# Designing an antibody Fv against the addiction module toxin RelE

The target is RelE from the Bacteroidota/Chlorobiota group: MKVHLIRKETIQAYTLKNARSKSSFRLWLTAIRFADWQAPEDIQDTFGAADLLGNGSNRVVFDIGGNNYRMICKYAFGEKQVHLFVCWIGTHAAYDKLCKHNEQYTVNLY

The starting Fv, numbered sequentially along each chain: VH: EVQLVESGGGLVQPGGSLRLSCAASGFDKNDPRLHWVRQAPGKGLEWVASINLQFGFASYADSVKGRFTISADTSKNTAYLQMNSLRAEDTAVYYCARRDRSITGRYGRGFHYWGQGTLVTVSS VL: DIQMTQSPSSLSASVGDRVTITCRASQSIDYYLAWYQQKPGKAPKLLIYSADTLQSGVPSRFSGSRSGTDFTLTISSLQPEDFATYYCQQHRRSKRTFGQGTKVEIK

Here is the predicted structure of the unmutated complex.
């Protein structure tokens, strides 16, 4: 199934405020256009460093720009496409702080 | 049908280099992730590295990071494992492996496809 | 990294015995666990995926279960072809890890 990202503009806004991230997110966006996912584990076929969070959250964490950025998305596998919602973007350090309070499962900035 | 064939194994001295190949057939263009798993003689399985063959997104085990480089040639349906600065503990049979994307699973389908393995021996 | 601790490291059993192999994850992996069988000189063979789902073509005497971070492979009545080494594997994290293996030998 093709991936429907909600919303590309969220990522674009982040890269405008964080210019060093721009090329890494463009590569990620390109990979998403060609992704073909039928189940959550297929995300890891595209992005080998992606982590499925579990706990019924339907969330995945992407490594962007090596160890520089993290992006949390929520996924929903529909009948014809996968809906992928951007929930949070930040630095690796901000992600570690988020995890200390178990907020990675529930955070929703967007 | 997916088929995986490893090659390039052999005898090499410590500090030397070797390049392994994994030729794939029946490869799905929309799920081109391939894994290397090794097994030292009489020992267990150790995951080594993986790559998305279309975009080159690679992941490595800590034991090989900085010494091994995984790469691919999509036009040849072949993945490569460049092994540098080889050590005696790198002696193993090296397998390439892949998930079966044709089967829908909820939590994970494991490695259904395996090659026959290629032996790498690192000794003086 | 997620450590997979497998036990026992080896066991001896007779044909017809019930065999149980345990694998413990160092942290939660939900149901992201597979079991493999390996015979000497051969590549591993997938037996069970999603912790408890039997791979097609695998005999029904094999079963898997989960209790928290503890996972069990059970062979209800051991057959001659089941003498092999068994491995668990997690893939909740992108860096896959295997248990150390359990060798099942003829008594």
């Amino acid at each position: 199934m093709k991936v429907h990202l909600i919303r590309k503009e969220t990522i674009q806004a982040y890269t405008l405020k964080n210019a060093r991230s721009k090329s890494s997110f463009r590569l990620w966006l390109t990979a998403i256009r060609f992704a073909d996912w039928q189940a959550p584990e297929d995300i890891q076929d595209t992005f080998g460093a992606a982590d499925l969070l579990g706990n019924g959250s339907n969330r995945v964490v992407f490594d962007i720009g090596g160890n520089n950025y993290r992006m949390i998305c929520k996924y929903a596998f529909g009948e014809k496409q996968v809906h992928l919602f951007v929930c949070w973007i930040g630095t690796h350090a901000a992600y570690d702080k988020l995890c200390k309070h178990n907020e990675q499962y529930t955070v929703n900035l967007y | 049908e997916v088929q995986l064939v490893e090659s390039g194994g052999g005898l090499v001295q410590p500090g030397g280099s070797l390049r392994l190949s994994c030729a794939a057939s029946g490869f799905d263009k929309n799920d081109p992730r391939l894994h290397w798993v090794r097994q030292a003689p009489g020992k267990g399985l150790e995951w080594v590295a993986s790559i998305n063959l279309q975009f080159g997104f690679a992941s490595y085990a800590d034991s090989v990071k900085g010494r091994f480089t995984i790469s691919a040639d999509t036009s040849k349906n072949t993945a490569y494992l460049q092994m540098n600065s080889l050590r005696a503990e790198d002696t193993a049979v090296y397998y390439c492996a892949r998930r079966d994307r044709s089967i829908t699973g909820r939590y994970g389908r494991g490695f259904h496809y395996w090659g026959q393995g290629t032996l790498v021996t690192v000794s003086s | 990294d997620i450590q997979m601790t497998q036990s026992p490291s080896s066991l001896s059993a007779s044909v017809g015995d019930r065999v149980t192999i345990t694998c413990r994850a160092s942290q939660s992996i939900d149901y992201y666990l597979a079991w493999y069988q390996q015979k000497p000189g051969k590549a591993p063979k997938l037996l069970i995926y999603s912790a408890d789902t039997l791979q097609s073509g695998v005999p029904s005497r094999f079963s898997g279960s989960r209790s928290g971070t503890d996972f069990t492979l059970t062979i209800s009545s051991l057959q001659p072809e089941d003498f092999a080494t068994y491995y668990c594997q997690q893939h909740r994290r992108s860096k896959r890890t295997f248990g150390q293996g359990t060798k099942v030998e003829i008594k």

All structures and binding outcomes here are computational predictions, and none has been measured.

## CDR-L3 and the neighbouring VH loops

The first step pairs VL S94P with VL R96L. Ser94 hydrogen-bonds to the backbone of RelE Gly48 and packs on Ala49, while Arg96 grazes the target's Glu41 and Gln44. The pair is expected to weaken the complex. Pro94 only brushes the Gly48 loop and Leu96 makes no lasting contact. Proline cannot donate a hydrogen bond and leucine removes a charge near Glu41, so either could be responsible.

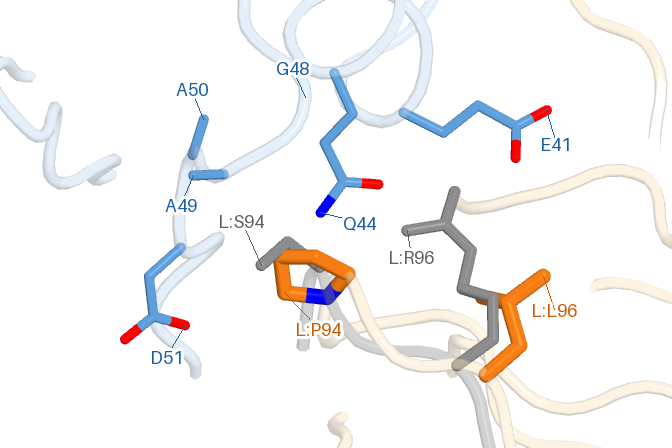
VL S94P and R96L near RelE Glu41, Gln44 and Gly48 to Asp51, with old side chains gray, new ones orange and target residues blue. These views use one predicted model apiece and draw its polar contacts as dashes; the discussion ignores those that don't recur across predictions.

Next come VH R33M and R101K. Arg33, in CDR-H1, hydrogen-bonds to the backbone of RelE Gln44 and Asp45. Arg101, in CDR-H3, forms salt bridges with the target's Asp42 and Asp45 and a hydrogen bond to its Asp36 backbone. It seems from the prediction that this variant binds less strongly than the starting design. Met33 merely packs on Asp45, and Lys101 loses steady contact. Charge alone is probably not enough, since lysine cannot reach several acceptors the way a guanidinium group does.

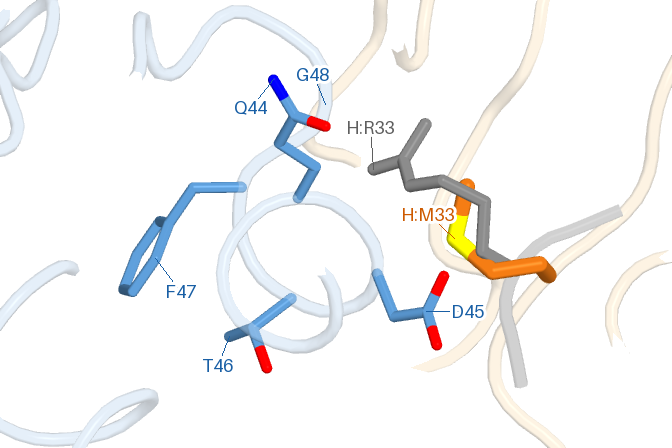
VH R33M beside RelE Gln44 to Gly48.

VH S59R and VL S94H both sit at RelE Gly48, which Ser59 in CDR-H2 just reaches and Ser94 hydrogen-bonds. Predicted binding after these mutations is far weaker. The Fv cannot be placed reliably, so there are no contacts to read, though two bulkier side chains may crowd this loop.

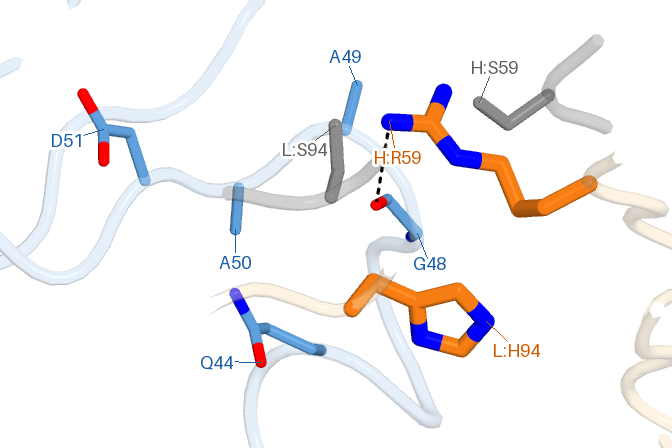
VL S94H and VH S59R around RelE Gln44 and Gly48 to Asp51.

## The acidic helix and its edges

The following step combines VH N30S and R99Q. Asn30 rests on RelE Asp36, and Arg99 in CDR-H3 forms salt bridges with Glu41, Asp42 and Asp45 on a target helix. When both are introduced, predicted binding is greatly weakened. No convincing binding mode emerges. I suspect the neutral glutamine, which cannot balance those clustered carboxylates, although N30S is not tested separately.

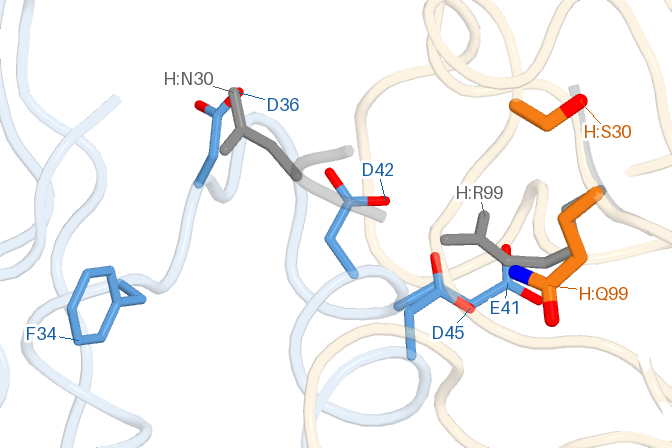
VH R99Q and N30S, overlaid on the earlier design's pose, near RelE Asp36, Glu41, Asp42 and Asp45.

VH R99H replaces the same arginine, now alongside VL Y32R in CDR-L1, where the tyrosine packs on RelE Leu52. These mutations are expected to weaken the complex severely. Again the model finds no dependable arrangement. Histidine is shorter than arginine and mostly uncharged, and a new VL arginine evidently does not compensate.

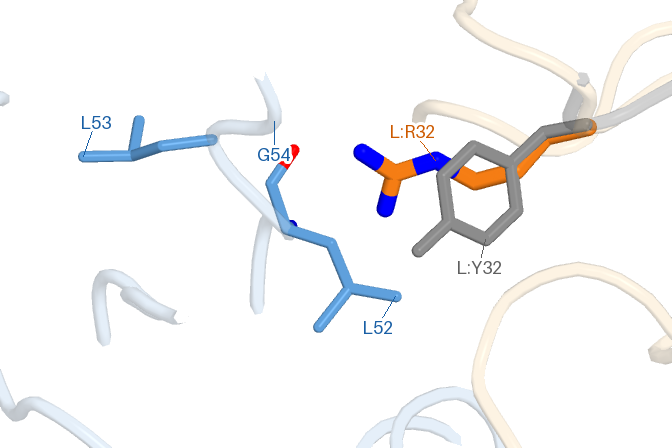
VL Y32R, overlaid on the earlier design's pose, beside RelE Leu52 to Gly54.

VH R99P with R101K changes both arginines that bridge to RelE Asp42 and Asp45. The variant appears, by prediction, to bind far less strongly than the starting design. Its position on the target is uncertain. R101K still allowed a defined complex earlier, which points toward position 99, where proline removes the charge and may also distort CDR-H3.

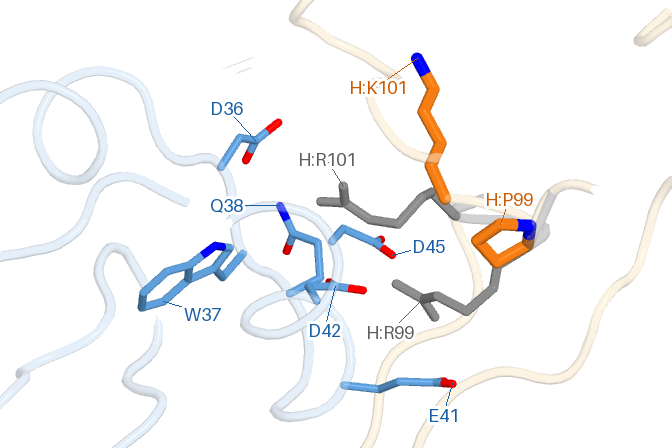
VH R101K and R99P, overlaid on the earlier design's pose, near RelE Asp36, Glu41, Asp42 and Asp45.

## CDR-H2 and the hydrophobic patch

VH N30M changes the residue lying on RelE Asp36, and VH F55I changes a ring packed on the target's Thr30, Ala31 and Phe34. Computed binding after this step is weaker. Met30 has no stable partner, Ile55 only skims Phe34, and VH Arg33, Asn52 and Arg101 each lose a hydrogen bond to target backbone. Isoleucine probably covers this patch less well than a flat ring, and new VL packing on RelE Glu41 and Leu52 does not make up the difference.

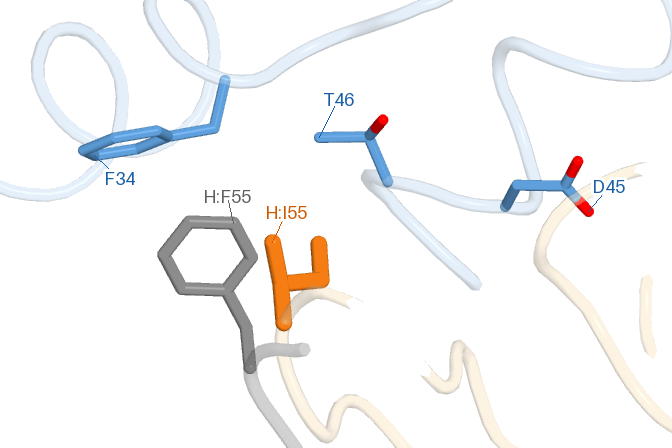
VH F55I near RelE Phe34, Asp45 and Thr46, with the old binder overlaid on the new pose.

Then come VH S59L and VL R93S. Ser59 has only a glancing contact with RelE Gly48, whereas Arg93 forms a salt bridge with the target's Asp51. When these are introduced, predicted binding is improved, and both are carried forward. Leu59 packs on Gly48 and Ala49, and VL Ser94 gains a hydrogen bond to the RelE Ala50 backbone. Elsewhere, VH Asp31 no longer sits close to the like-charged Asp45, while VH Arg109 loses its bridge to Asp42. Ser93 hardly contacts Asp51, so better packing plausibly outweighs the lost salt bridges, but neither mutation is isolated.

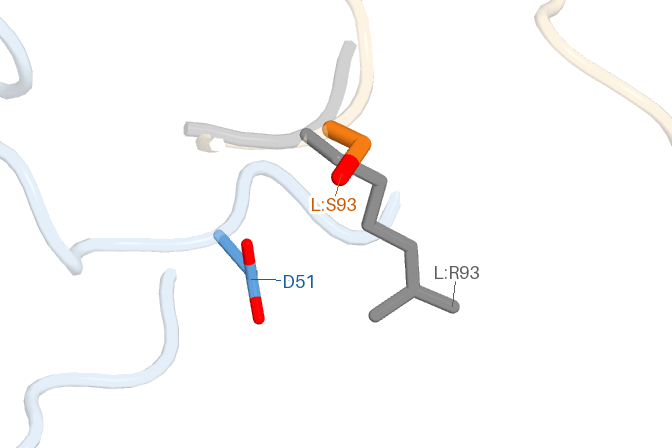
VL R93S beside RelE Asp51.

On this new background, VH F57W enlarges a ring that packs on RelE Leu27, Ala31 and Phe47, and VH R99A removes the arginine bridging the acidic helix. The combination is expected to weaken the complex greatly. No reliable placement is found. Every replacement of Arg99 has ended this way, so we learn little about tryptophan at 57.

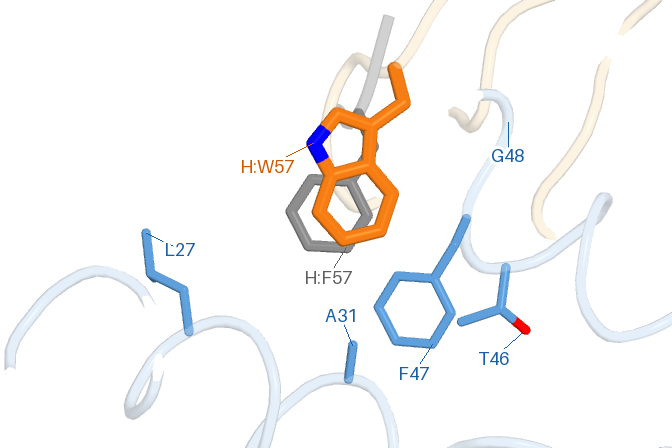
VH F57W among RelE Leu27, Ala31, Thr46, Phe47 and Gly48.

## Around Gln44 and Asp45

VH R33I and R101Y come next. Arg33 now hydrogen-bonds to the RelE backbone from Gln44 to Thr46, and Arg101 still bridges Asp42 and Asp45. The modelled variant seems to bind far less strongly than the best design so far. Ile33 only packs on Asp45, Tyr101 scarcely reaches it, and the Fv shifts, costing VH Arg99 its bridges to Glu41 and Asp42. The arginines likely hold the binder in register together.

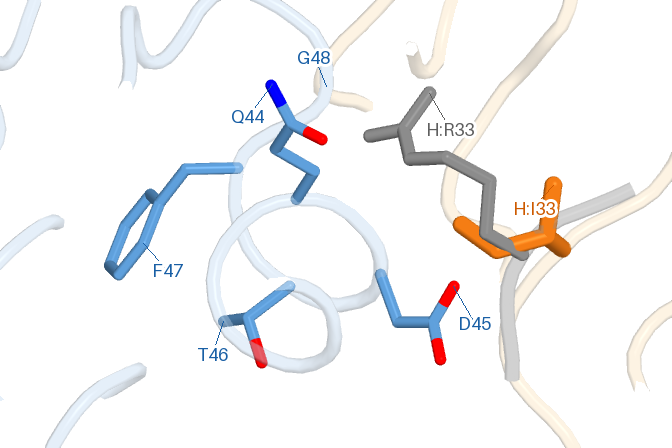
VH R33I facing RelE Gln44 to Gly48.

In VH N52T with G108M, the CDR-H2 asparagine hydrogen-bonds to the RelE Asp45 backbone, and the CDR-H3 glycine lightly touches Glu41. Predicted binding after these mutations is weaker. Thr52 actually keeps that bond and adds contacts with the target's Thr46, but Met108 finds no steady partner. VH Arg99 gives up Glu41 as VH Arg106 and Tyr107 engage it, so perhaps the long methionine rearranges CDR-H3 unfavorably.

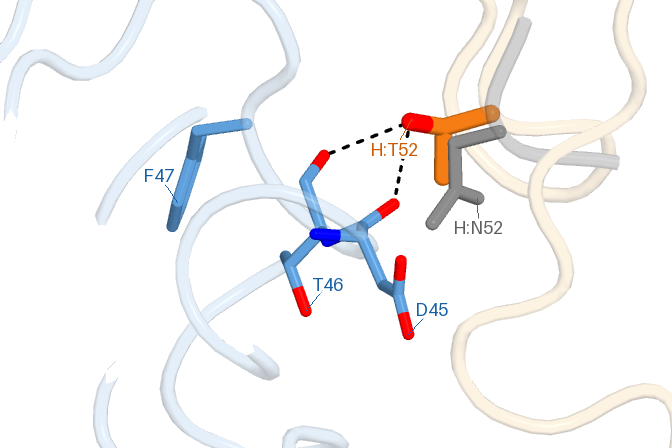
VH N52T beside RelE Asp45, Thr46 and Phe47.

The next step brings VH P32Y, VL H91G and VL S94G. Pro32 grazes RelE Asp45, His91 packs on and hydrogen-bonds to Glu41, and Ser94 hydrogen-bonds along the target loop from Gly48 to Asp51. When all three are introduced, predicted binding is improved, and they are kept. The contacts do not explain this, since all the new residues touch RelE only lightly. The glycines might let CDR-L3 settle more comfortably, which would fit the poorer results with proline and histidine at 94.

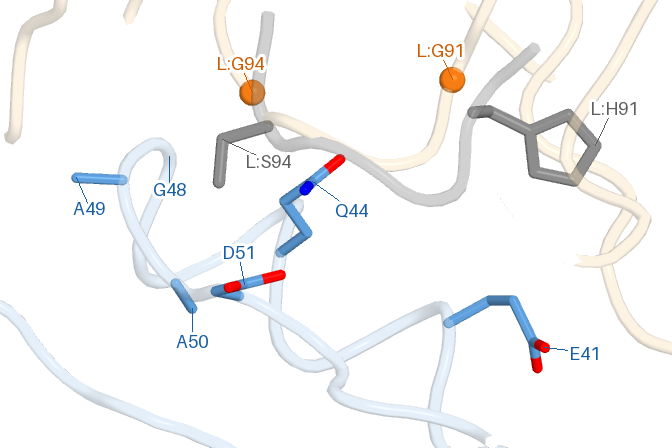
VL S94G and H91G near RelE Glu41, Gln44 and Gly48 to Asp51.

VH Y32W alters the tyrosine just brushing RelE Asp45, while VH R33I again replaces the arginine bonded to the backbone of Gln44 to Thr46. This is expected to weaken the complex substantially. Trp32 stays marginal and Ile33 keeps only packing on Asp45, while VH Leu59 and Arg101 lose packing on Gly48 and Asp42. As with methionine, the likely problem at 33 is a side chain with no hydrogen-bond donors.

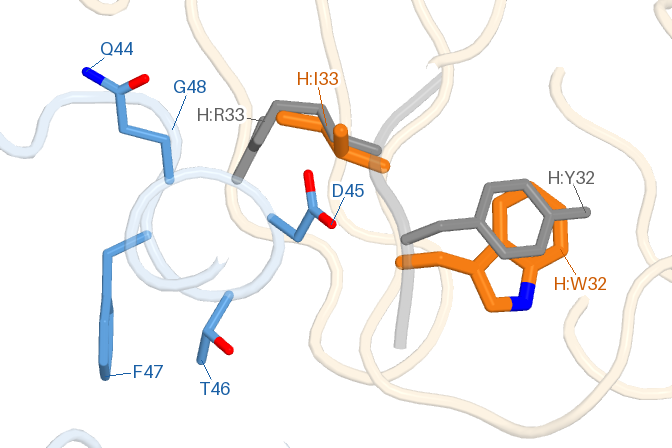
VH R33I and Y32W beside RelE Gln44 to Gly48.

VH G108A is paired with VL K95D. Gly108 lies at the edge of contact with RelE Glu41, and Lys95 in CDR-L3 has no consistent target partner. It seems from the prediction that this variant binds more strongly than the best design so far, so both mutations stay. Neither new residue gains a contact. Instead, VH Thr104 packs on RelE Ala39, VH Arg109 bridges to Glu41 and VL Tyr32 packs on it, while VL Arg92 loses a hydrogen bond to the Leu52 backbone. The benefit is presumably indirect, through loop conformation.

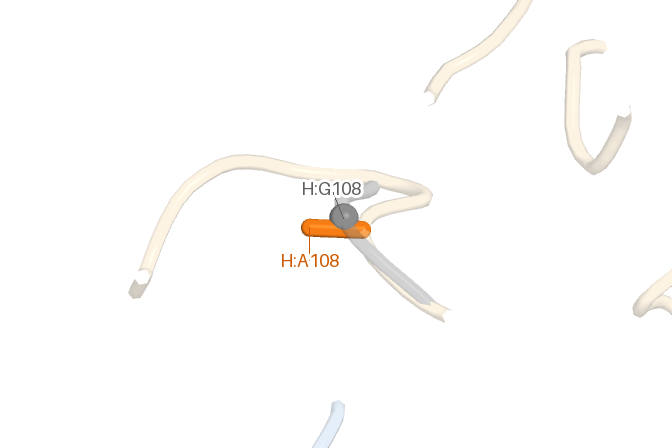
Close-up of VH G108A, with no target residue near enough to be drawn.

## What RelE wants from a binder

The best design overall carries VH P32Y, S59L and G108A with VL H91G, R93S, S94G and K95D. Its interface is modelled with confidence, and it is predicted to bind far better than the start.

Its sequence is: VH: EVQLVESGGGLVQPGGSLRLSCAASGFDKNDYRLHWVRQAPGKGLEWVASINLQFGFALYADSVKGRFTISADTSKNTAYLQMNSLRAEDTAVYYCARRDRSITGRYARGFHYWGQGTLVTVSS VL: DIQMTQSPSSLSASVGDRVTITCRASQSIDYYLAWYQQKPGKAPKLLIYSADTLQSGVPSRFSGSRSGTDFTLTISSLQPEDFATYYCQQGRSGDRTFGQGTKVEIK

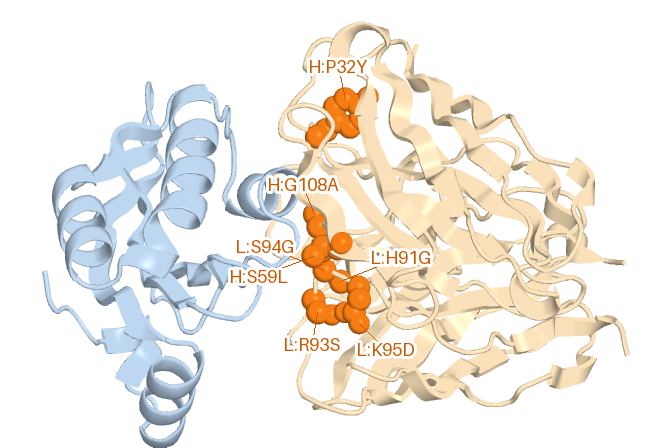
The whole final complex, with RelE pale blue, the Fv pale orange and side chains that differ from the start as orange spheres.

The predictions favor arginines against RelE's acidic helix: VH Arg99 and Arg101 on Asp42 and Asp45, VH Arg109 on Glu41, and VH Arg33 on the backbone of Gln44 to Thr46. Every variant replacing 33, 99 or 101 fares worse, even with lysine at 101, although each also carries a second mutation.

Beside this polar core, the models favor keeping aromatic rings at VH 55 and 57 over the target's Ala31, Phe34 and Phe47, with leucine at VH 59 against Gly48. At the rim, VH Lys29 pairs with RelE Asp36 and VL Arg92 with Asp51, while the original salt bridge from VL 93 appears dispensable.

Small residues look preferable at VL 91, VL 94 and VH 108, though that evidence also comes from combined mutations. The predictions argue against bulk or rigidity at VL 94, a long side chain at VH 108 and, most of all, giving up the arginines that face the acidic helix.